# Reading a minibinder's interface with an LprI domain protein

The target is a lysozyme inhibitor LprI N-terminal domain-containing protein from Alphaproteobacteria: MALAQPQQVLRDGGESAAMHNAAYDRGLAESYTSPETIGEMLQCSALWQRWSDILGSSQDSAFVANLREELSAARAGIRHRYWQRQARRDMLEDSDLSYFDKMHARAESWADSQAAGYATGADSKN

The starting binder is a three-helix design of 68 residues: SKREKFEKALQEKKDRIKELQKLLKETGSEEEREEITEEIRQLVLEIFFMYGIRADGKVFEKKVEEDQ

Backbone model:
Amino acid sequence: MALAQPQQVLRDGGESAAMHNAAYDRGLAESYTSPETIGEMLQCSALWQRWSDILGSSQDSAFVANLREELSAARAGIRHRYWQRQARRDMLEDSDLSYFDKMHARAESWADSQAAGYATGADSKN
Amino acid sequence: SKREKFEKALQEKKDRIKELQKLLKETGSEEEREEITEEIRQLVLEIFFMYGIRADGKVFEKKVEEDQ
């Protein structure tokens, strides 16, 4: 018996990156909306923060290096901070910190669930 | 509207995933099972990035450049 099954004979980081880059393209083609509410902005912000964390913890340097620039950790950080600032600006205009805190907690919980789903679905044996 | 279009595309992908999960329970072919699993993974990733991209692409990229 070989040491590795054919499916495990090196899933090249480049192949994984290509799959993610293609998914980004398809997602982009079908995502012509902007966050419009504080909740949506915080949701977007929280998701990019988790993406940045996923890349920061990755031990597959070929994967990280072959991701398109839009998926880089640096870009994820910029998107995270941008949407956080927009949501905070709207909170200040409405003078409603209680609502902001509620939406922030929901977005963080939601993003944690998305990251857990990614880890289970994308990184599980298959 | 753009919002309706986004929600429709999102729902279609979720529905497709559910359909594929049912097919996976019914198929015995190893080759077909691998194809179904790969399509599910692709759809999961597409949904993941749809939530992250929820900005007008050109407008967002310009604003990102201005912030840095």

The site centers on a hydrophobic patch of the target that includes Ala23, Tyr24, Leu47, Trp48, Trp51 and Tyr118, where the binder's second helix lies. The first helix meets the target's acidic Glu30, Glu36 and Glu40, and the third meets its basic Arg75 and Arg79.

All structures and changes in binding here are computed by a model, not measured. Each candidate mutates the parent, the best design so far, and its mutations carry forward only if it ranks higher.

## Glutamine 42 to valine, arginine 54 to tyrosine

Binder Gln42 grazes the target, while Arg54, in a loop, packs against target Pro35, hydrogen-bonds to Gln43 and forms a salt bridge with Glu40. How do valine and tyrosine compare?

Prediction: The candidate probably ranks lower, and the model finds no reliable pose. Losing the arginine's charge may contribute.

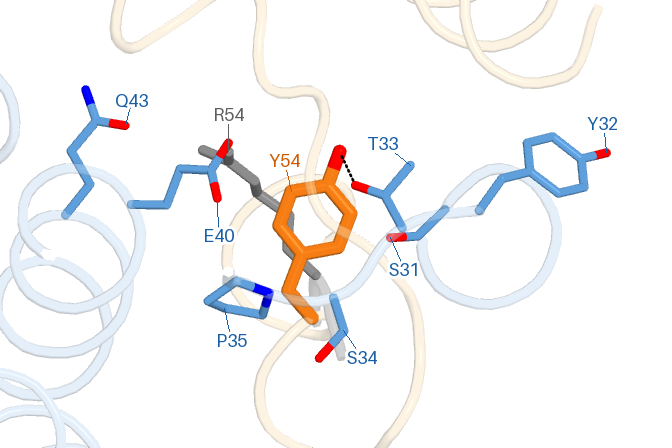
Arginine 54 to tyrosine, with the old side chain gray, the new one orange, and target residues including Pro35, Glu40 and Gln43 blue. These views use one predicted model apiece and draw its polar contacts as dashes; some don't hold up in repeat predictions, and the text doesn't count them.

## Phenylalanine 48 to valine, glycine 52 to isoleucine

On the binder's second helix, Phe48 rests against target Leu47, Trp51, Gln114 and Tyr118. The backbone of binder Gly52 hydrogen-bonds to target Trp48. What happens when one position shrinks and the other grows?

Prediction: The calculation disfavors the pair and cannot place the binder with confidence. Valine may leave a cavity, or isoleucine may crowd a close approach.

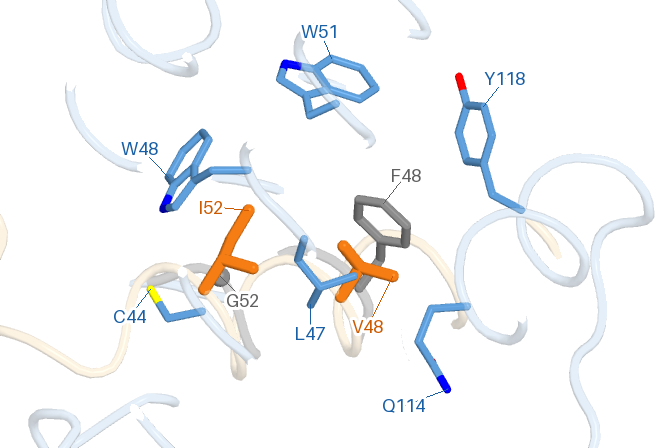
Phenylalanine 48 to valine and glycine 52 to isoleucine, near target Leu47, Trp48 and Trp51.

## Arginine 41 to serine, phenylalanine 48 to tryptophan

Binder Arg41 skims the target loop around Gly121, and binder Phe48 sits in the hydrophobic patch. What do a small polar residue and a larger ring change?

Prediction: The ranking is about level, so the parent stays. Ser41 hydrogen-bonds to the backbone of target Gly121. The tryptophan keeps the phenylalanine's partners and adds target Arg50, Ile54 and Ala115, suggesting room for a larger aromatic.

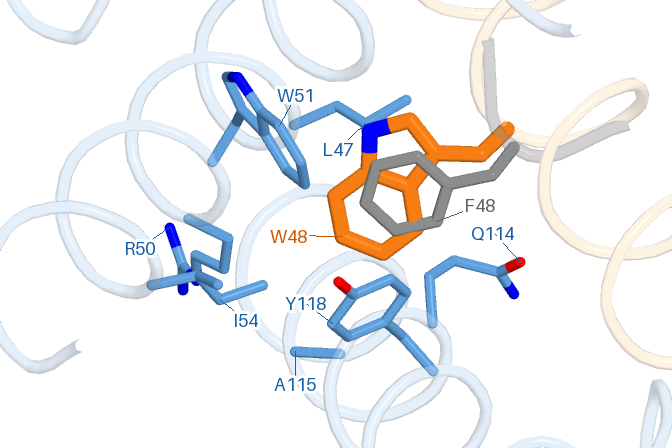
Phenylalanine 48 to tryptophan, among target Leu47, Trp51, Ile54 and Tyr118.

## Lysine 13 to isoleucine, phenylalanine 49 to glutamine

Lys13, on the binder's first helix, forms a salt bridge with target Glu30. Phe49, on its second, nestles among target Ala23, Tyr24, Trp51 and Leu71. What if the first turns nonpolar and the second polar?

Prediction: Binding is predicted to weaken greatly, and no dependable pose emerges. Placing an amide in a hydrophobic pocket is a likely cost, as is removing the salt bridge.

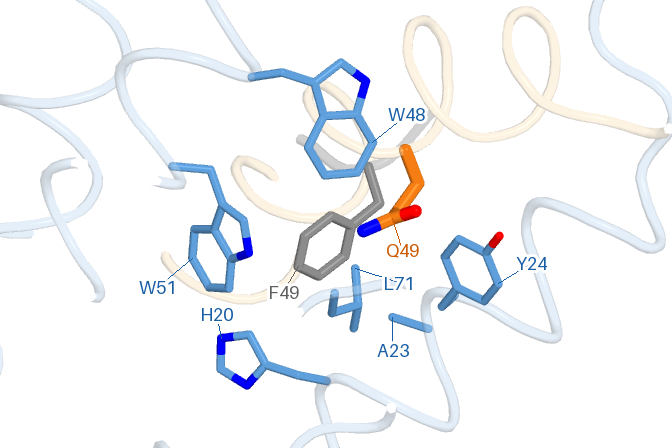
Phenylalanine 49 to glutamine, beside target Tyr24, Trp51 and Leu71.

## Alanine 9 to threonine, glutamate 65 to leucine

Ala9, on the binder's first helix, just brushes target Glu30, and Glu65, on its third, has no lasting contact. How do these peripheral mutations fare?

Prediction: The candidate ranks higher and becomes the parent. Thr9 packs against target Glu30 and Leu65 against target Arg75, although binder Glu46 now lies near the like-charged Glu30. Either mutation may help by extending the packing, since even charged residues offer carbon chains to lean on.

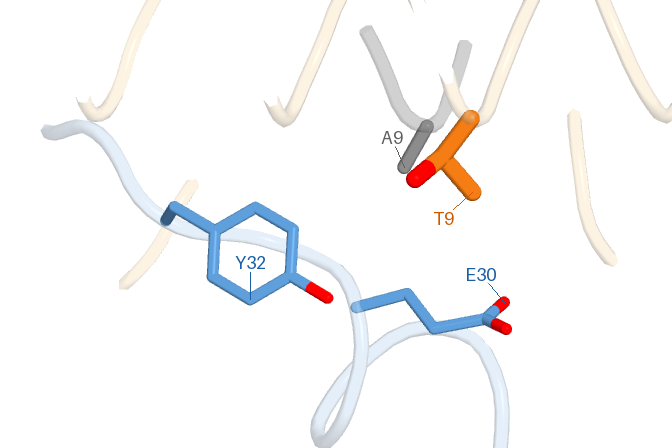
Alanine 9 to threonine, near target Glu30 and Tyr32.

## Glutamate 46 to tyrosine, lysine 63 to methionine

Binder Glu46 lies against target Ala23 and Arg26, close to Glu30. Binder Lys63 hardly reaches target Tyr82. What follows from removing both charges?

Prediction: The pair is strongly disfavored, with no trustworthy pose. Tyrosine may be too bulky here, or the target's Arg26 may prefer an acidic neighbor.

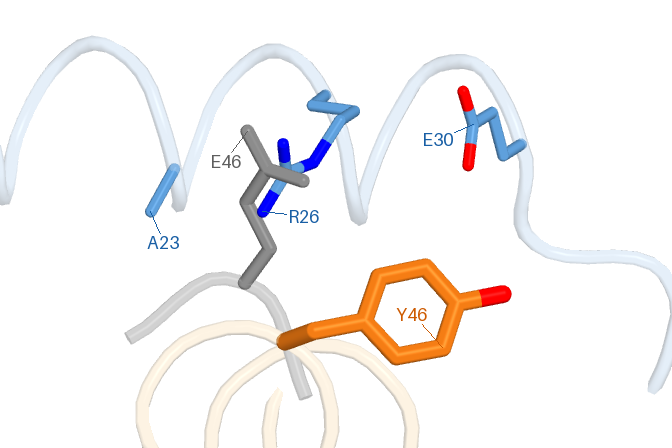
Glutamate 46 to tyrosine, facing target Ala23, Arg26 and Glu30.

## Valine 64 to methionine, leucine 65 to serine

On the binder's third helix, Val64 touches target Ile78, Arg79 and Tyr82, while Leu65 meets target Arg75. What if the first lengthens and the second shortens?

Prediction: This candidate ranks lower. Met64 keeps only target Ile78, Ser65 has no steady partner, and binder Asp67 loses a salt bridge to target Arg85. The third helix appears to sit more loosely.

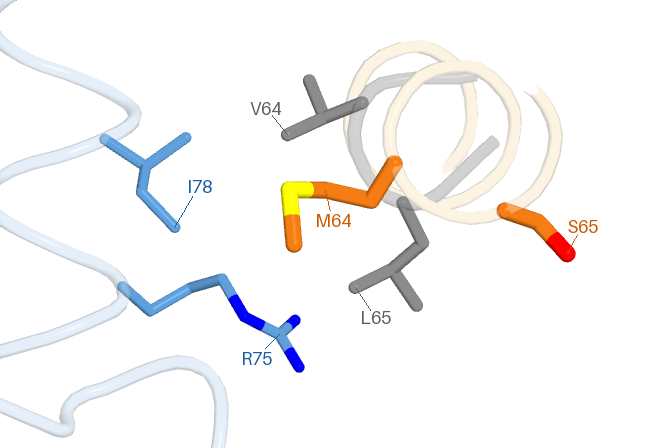
Valine 64 to methionine and leucine 65 to serine, near target Arg75 and Ile78, with the old binder overlaid on the new pose.

## Arginine 54 to histidine

In this parent, binder Arg54 packs against target Pro35 and Glu40 and shares a backbone hydrogen bond with Ser34. How does histidine do in its place?

Prediction: The mutation is predicted to weaken binding. His54 touches only target Ser34, probably because a shorter, mostly neutral ring lacks arginine's reach and its attraction to target Glu40.

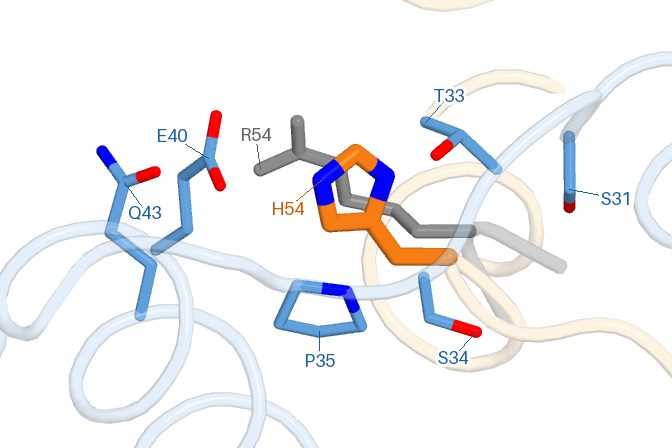
Arginine 54 to histidine, beside target Ser34, Pro35 and Glu40.

## Glutamine 42 to isoleucine, leucine 45 to glutamine

Binder Gln42 makes only glancing contact, whereas Leu45 lies against target Met19, His20, Ala23 and Tyr118. What comes of moving the polar residue one turn along the helix?

Prediction: The calculation disfavors the move. Ile42 merely grazes target Met19, and Gln45 loses target Met19 and Ala23, nonpolar partners that likely suit leucine better.

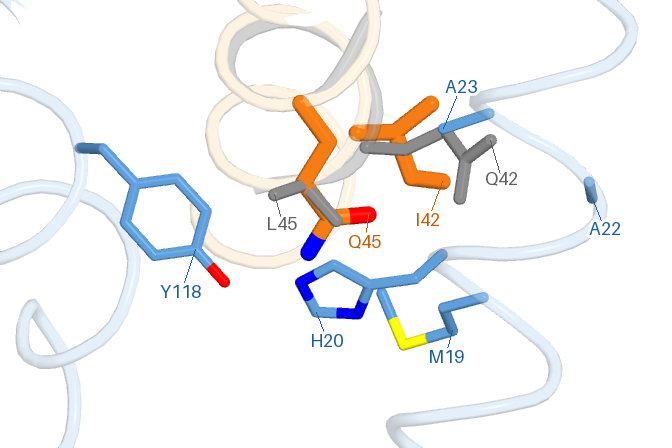
Glutamine 42 to isoleucine and leucine 45 to glutamine, near target Met19, Ala23 and Tyr118.

## Lysine 5 to tryptophan, phenylalanine 48 to threonine

Binder Lys5 leans on target Tyr32, and binder Phe48 on target Leu47, Trp51, Gln114 and Tyr118. What if the edge gains a ring and the center gives one up?

Prediction: The candidate ranks far lower, and its placement is uncertain. As with valine, a small residue at position 48 may leave the patch unfilled, though the tryptophan could also contribute.

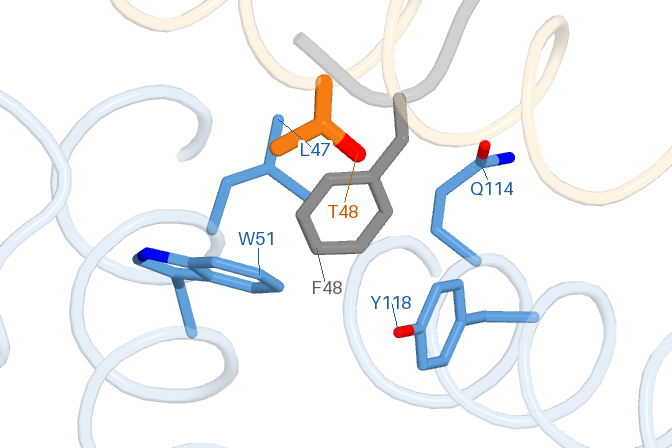
Phenylalanine 48 to threonine, among target Leu47, Trp51 and Tyr118.

## Glutamate 38 to tryptophan

Glu38, on the binder's second helix, touches target Met19. What does a broad aromatic side chain do here?

Prediction: Weaker binding is expected. Trp38 keeps target Met19 and adds Arg11 and Glu15, but binder Leu45 loses target Ala23 and binder Phe49 loses target His20. Contact at the rim seems to come at the center's expense.

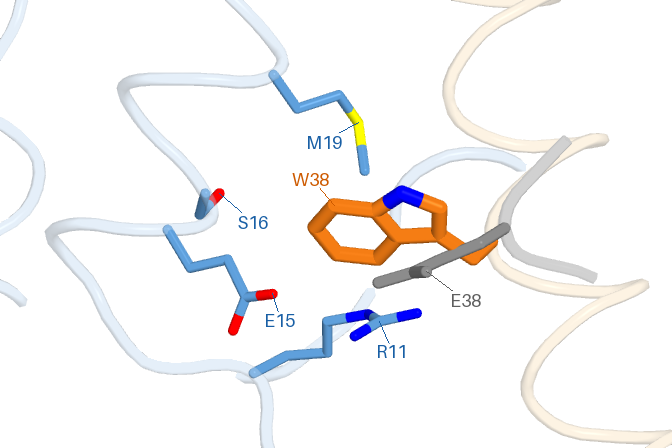
Glutamate 38 to tryptophan, near target Arg11, Glu15 and Met19.

## Arginine 3 to glutamine

Arg3, early in the binder's first helix, forms salt bridges with target Glu36 and Glu40. How does a neutral polar residue compare?

Prediction: It ranks lower. Gln3 only brushes target Thr33 and the salt bridges disappear, suggesting that this acidic corner rewards positive charge.

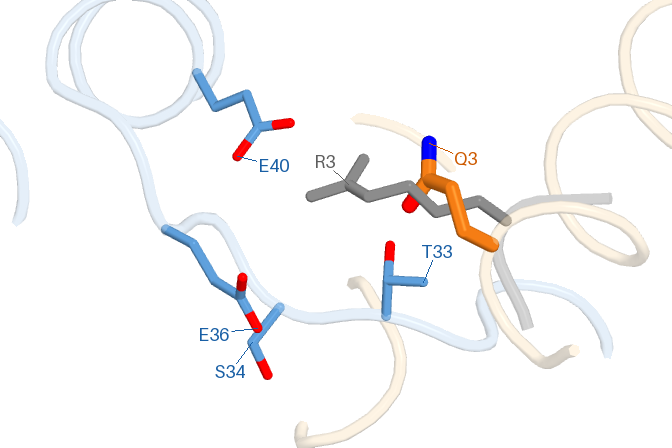
Arginine 3 to glutamine, near target Thr33, Glu36 and Glu40.

## Glycine 52 to alanine

Binder Gly52 meets target Trp48 through a backbone hydrogen bond. What difference does a methyl group make?

Prediction: The calculation favors alanine, and this candidate becomes the parent. Ala52 keeps the hydrogen bond and packs against target Leu47 and Trp48. The methyl probably fills a small gap, and alanine also tends to stabilize helices relative to glycine.

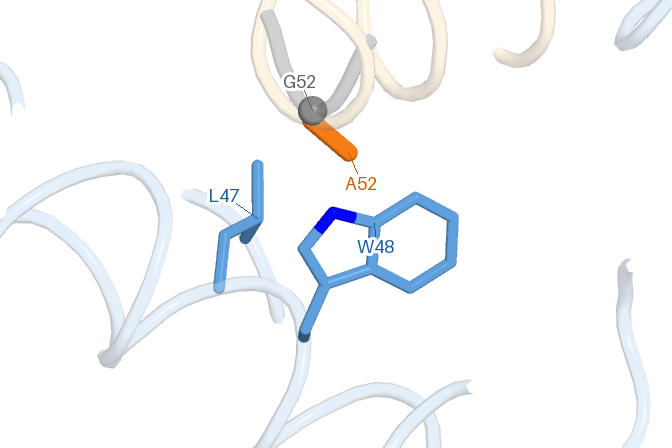
Glycine 52 to alanine, beside target Leu47 and Trp48.

## Threonine 37 to lysine, valine 64 to isoleucine

Thr37, on the binder's second helix, has no persistent contact, while Val64 rests on target Arg79 and Tyr82. What happens when both grow?

Prediction: Together they are predicted to strengthen binding, and both carry forward. Lys37 lightly touches target Ala122 and Asp123, Ile64 keeps the valine's partners, and binder Arg41 gains a hydrogen bond to the backbone of target Asn126. Attraction to the aspartate or fuller packing by isoleucine could be responsible.

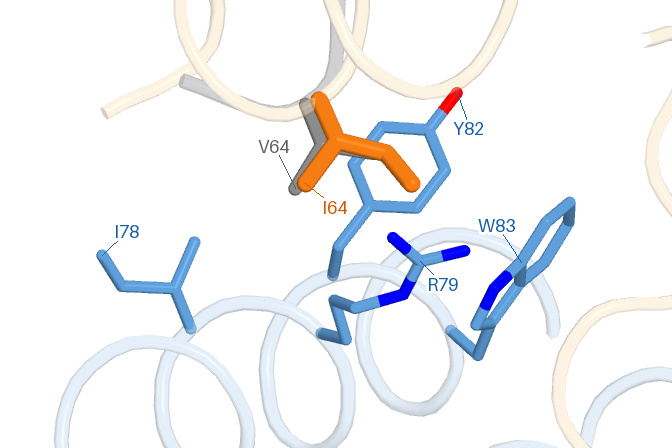
Valine 64 to isoleucine, near target Ile78, Arg79 and Tyr82.

## Valine 44 to phenylalanine

Val44, on the binder's second helix, skims target Gly117, Tyr118 and Gly121. How does a larger hydrophobic residue fare?

Prediction: It ranks far lower. Phe44 finds no stable contact, and binder Arg41 loses its hold on target Tyr118, Ser124 and Asn126. The ring may push this part of the target away.

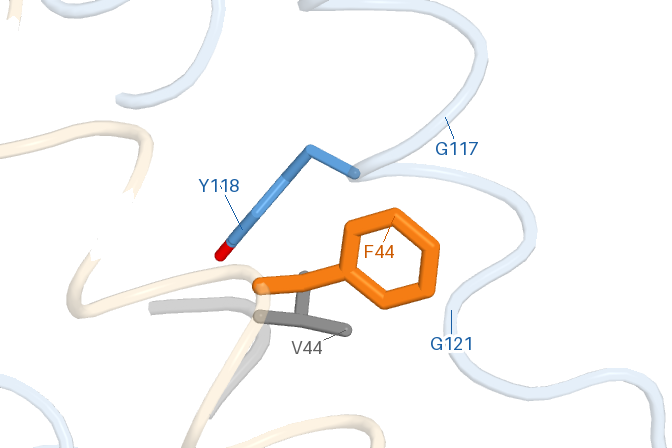
Valine 44 to phenylalanine, facing target Gly117, Tyr118 and Gly121.

## Phenylalanine 48 to methionine, glutamine 68 to methionine

Binder Phe48 now contacts target Leu47, Trp51 and Tyr118, and the binder's terminal Gln68 touches target Ile78. What do flexible hydrophobic side chains change?

Prediction: The pair is disfavored. Met48 retains the ring's partners, but Met68 has no lasting contact and binder Phe49 loses target Trp51. A flat aromatic at position 48 may support neighboring packing better, though the mutations' effects cannot be separated.

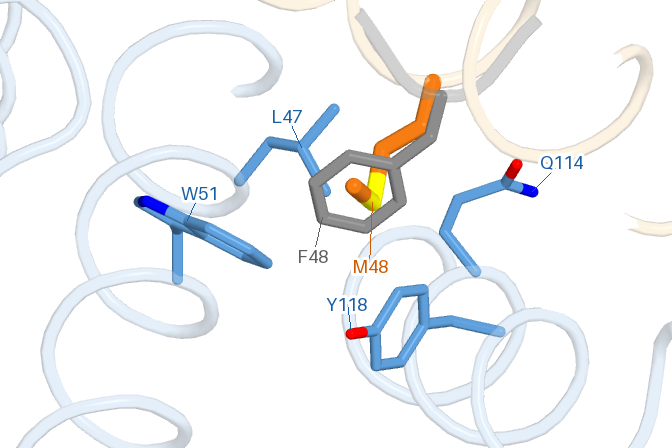
Phenylalanine 48 to methionine, among target Leu47, Trp51 and Tyr118.

## Lysine 5 to leucine

Lys5, on the binder's first helix, lies against target Tyr32. What if it becomes purely hydrophobic?

Prediction: The ranking is essentially unchanged, and the parent stays. Leu5 meets the same tyrosine, so this contact likely depends more on carbon surface than on charge.

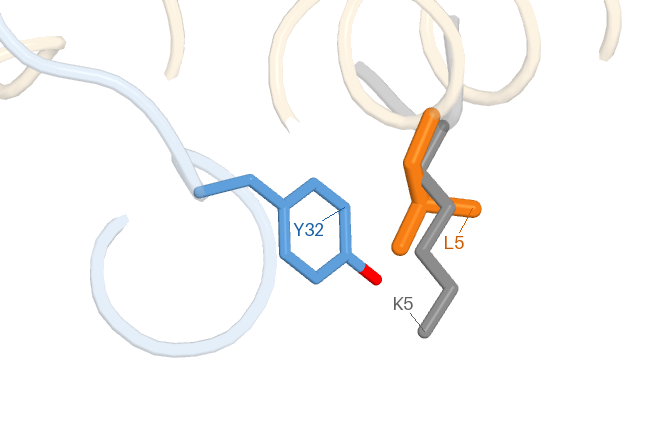
Lysine 5 to leucine, beside target Tyr32.

## Arginine 41 to tyrosine, alanine 52 to methionine

Binder Arg41, near the like-charged target Arg11, contacts target Met19 and Ser124 and hydrogen-bonds to the backbones of Tyr118, Gly121 and Asn126. Binder Ala52 touches target Leu47 and Trp48. How do tyrosine and methionine compare?

Prediction: Modelled binding weakens. Tyr41 packs against target Arg11, Met19, Gly121 and Ala122 without the hydrogen bonds, while Met52 adds target Trp51. The missing bonds or crowding at position 52 may explain the decline.

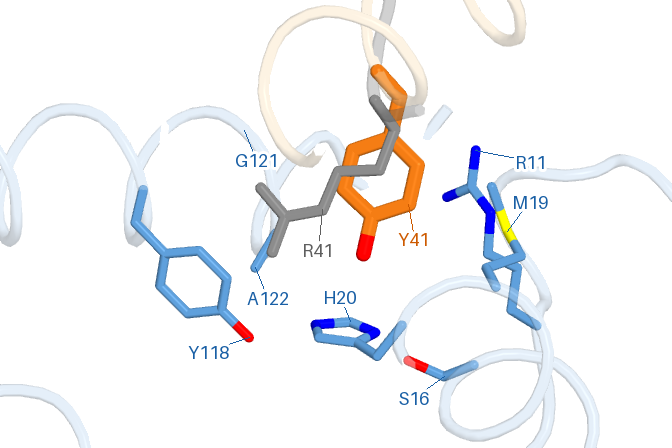
Arginine 41 to tyrosine, near target Arg11, Met19, Tyr118 and Gly121.

## Leucine 45 to phenylalanine, arginine 54 to tryptophan

Binder Leu45 contacts target Met19, His20, Ala23 and Tyr118. Binder Arg54 touches target Pro35 and Cys44 and hydrogen-bonds with Ser34 and Gln43. What if both become aromatic?

Prediction: The calculation strongly disfavors this candidate. Phe45 loses target Met19. Trp54 spreads over the target loop and bonds to its Ser31, giving up the arginine's hydrogen bonds. Binder Arg41's contacts also shift, suggesting that the added bulk reseats the binder.

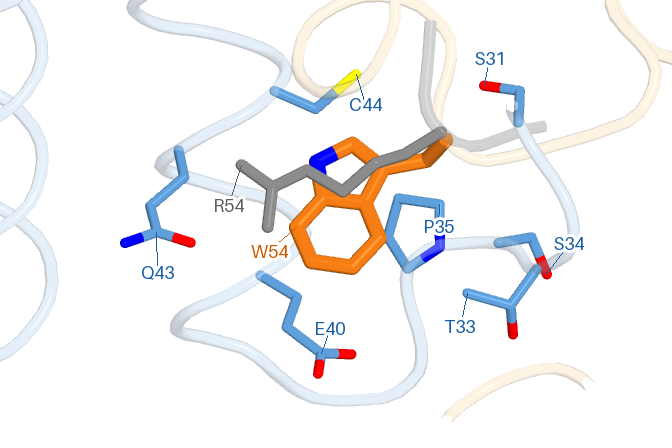
Arginine 54 to tryptophan, beside target Ser34, Pro35, Glu40 and Gln43.

## The resulting design

The best design carries alanine 9 to threonine, threonine 37 to lysine, glycine 52 to alanine, valine 64 to isoleucine and glutamate 65 to leucine. It ranks far above the start, with a confidently predicted interface.

Its sequence is: SKREKFEKTLQEKKDRIKELQKLLKETGSEEEREEIKEEIRQLVLEIFFMYAIRADGKVFEKKILEDQ

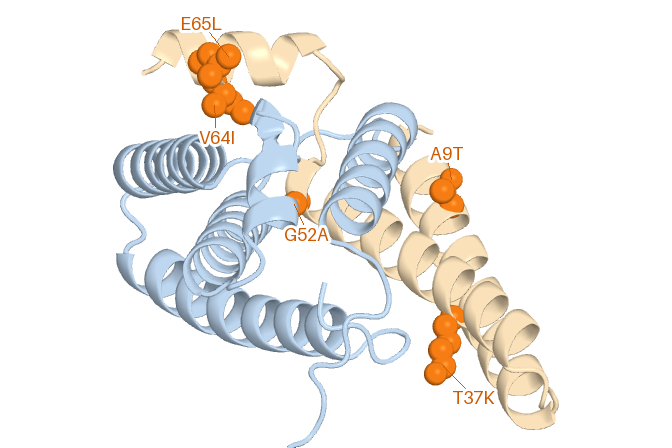
The final complex, with the target pale blue, the binder pale orange and the mutated side chains as orange spheres.

## What this target wants from a binder

The predictions favor a closely fitted hydrophobic face on the binder's second helix: leucine at 45, aromatics at 48 and 49, and alanine at 52. Only the alanine's benefit is isolated by a single mutation, and the other preferences are inferred from pairs.

Around that face, they favor binder arginines at 3 for target Glu36 and Glu40, at 54 for the area around target Pro35 and Gln43, and probably at 41 for the target backbone near Gly121. Modest additions at the edges are favored in pairs: binder Thr9 with Leu65, and Lys37 with Ile64.

The calculations argue against large rings at binder positions 38 and 44, and against replacing Arg3 with glutamine or Arg54 with a ring. Less directly, they discourage small or polar residues at 45, 48 and 49, and bulk at 46 and 52. Added surface appears useful only when it leaves the central packing and its polar anchors largely in place.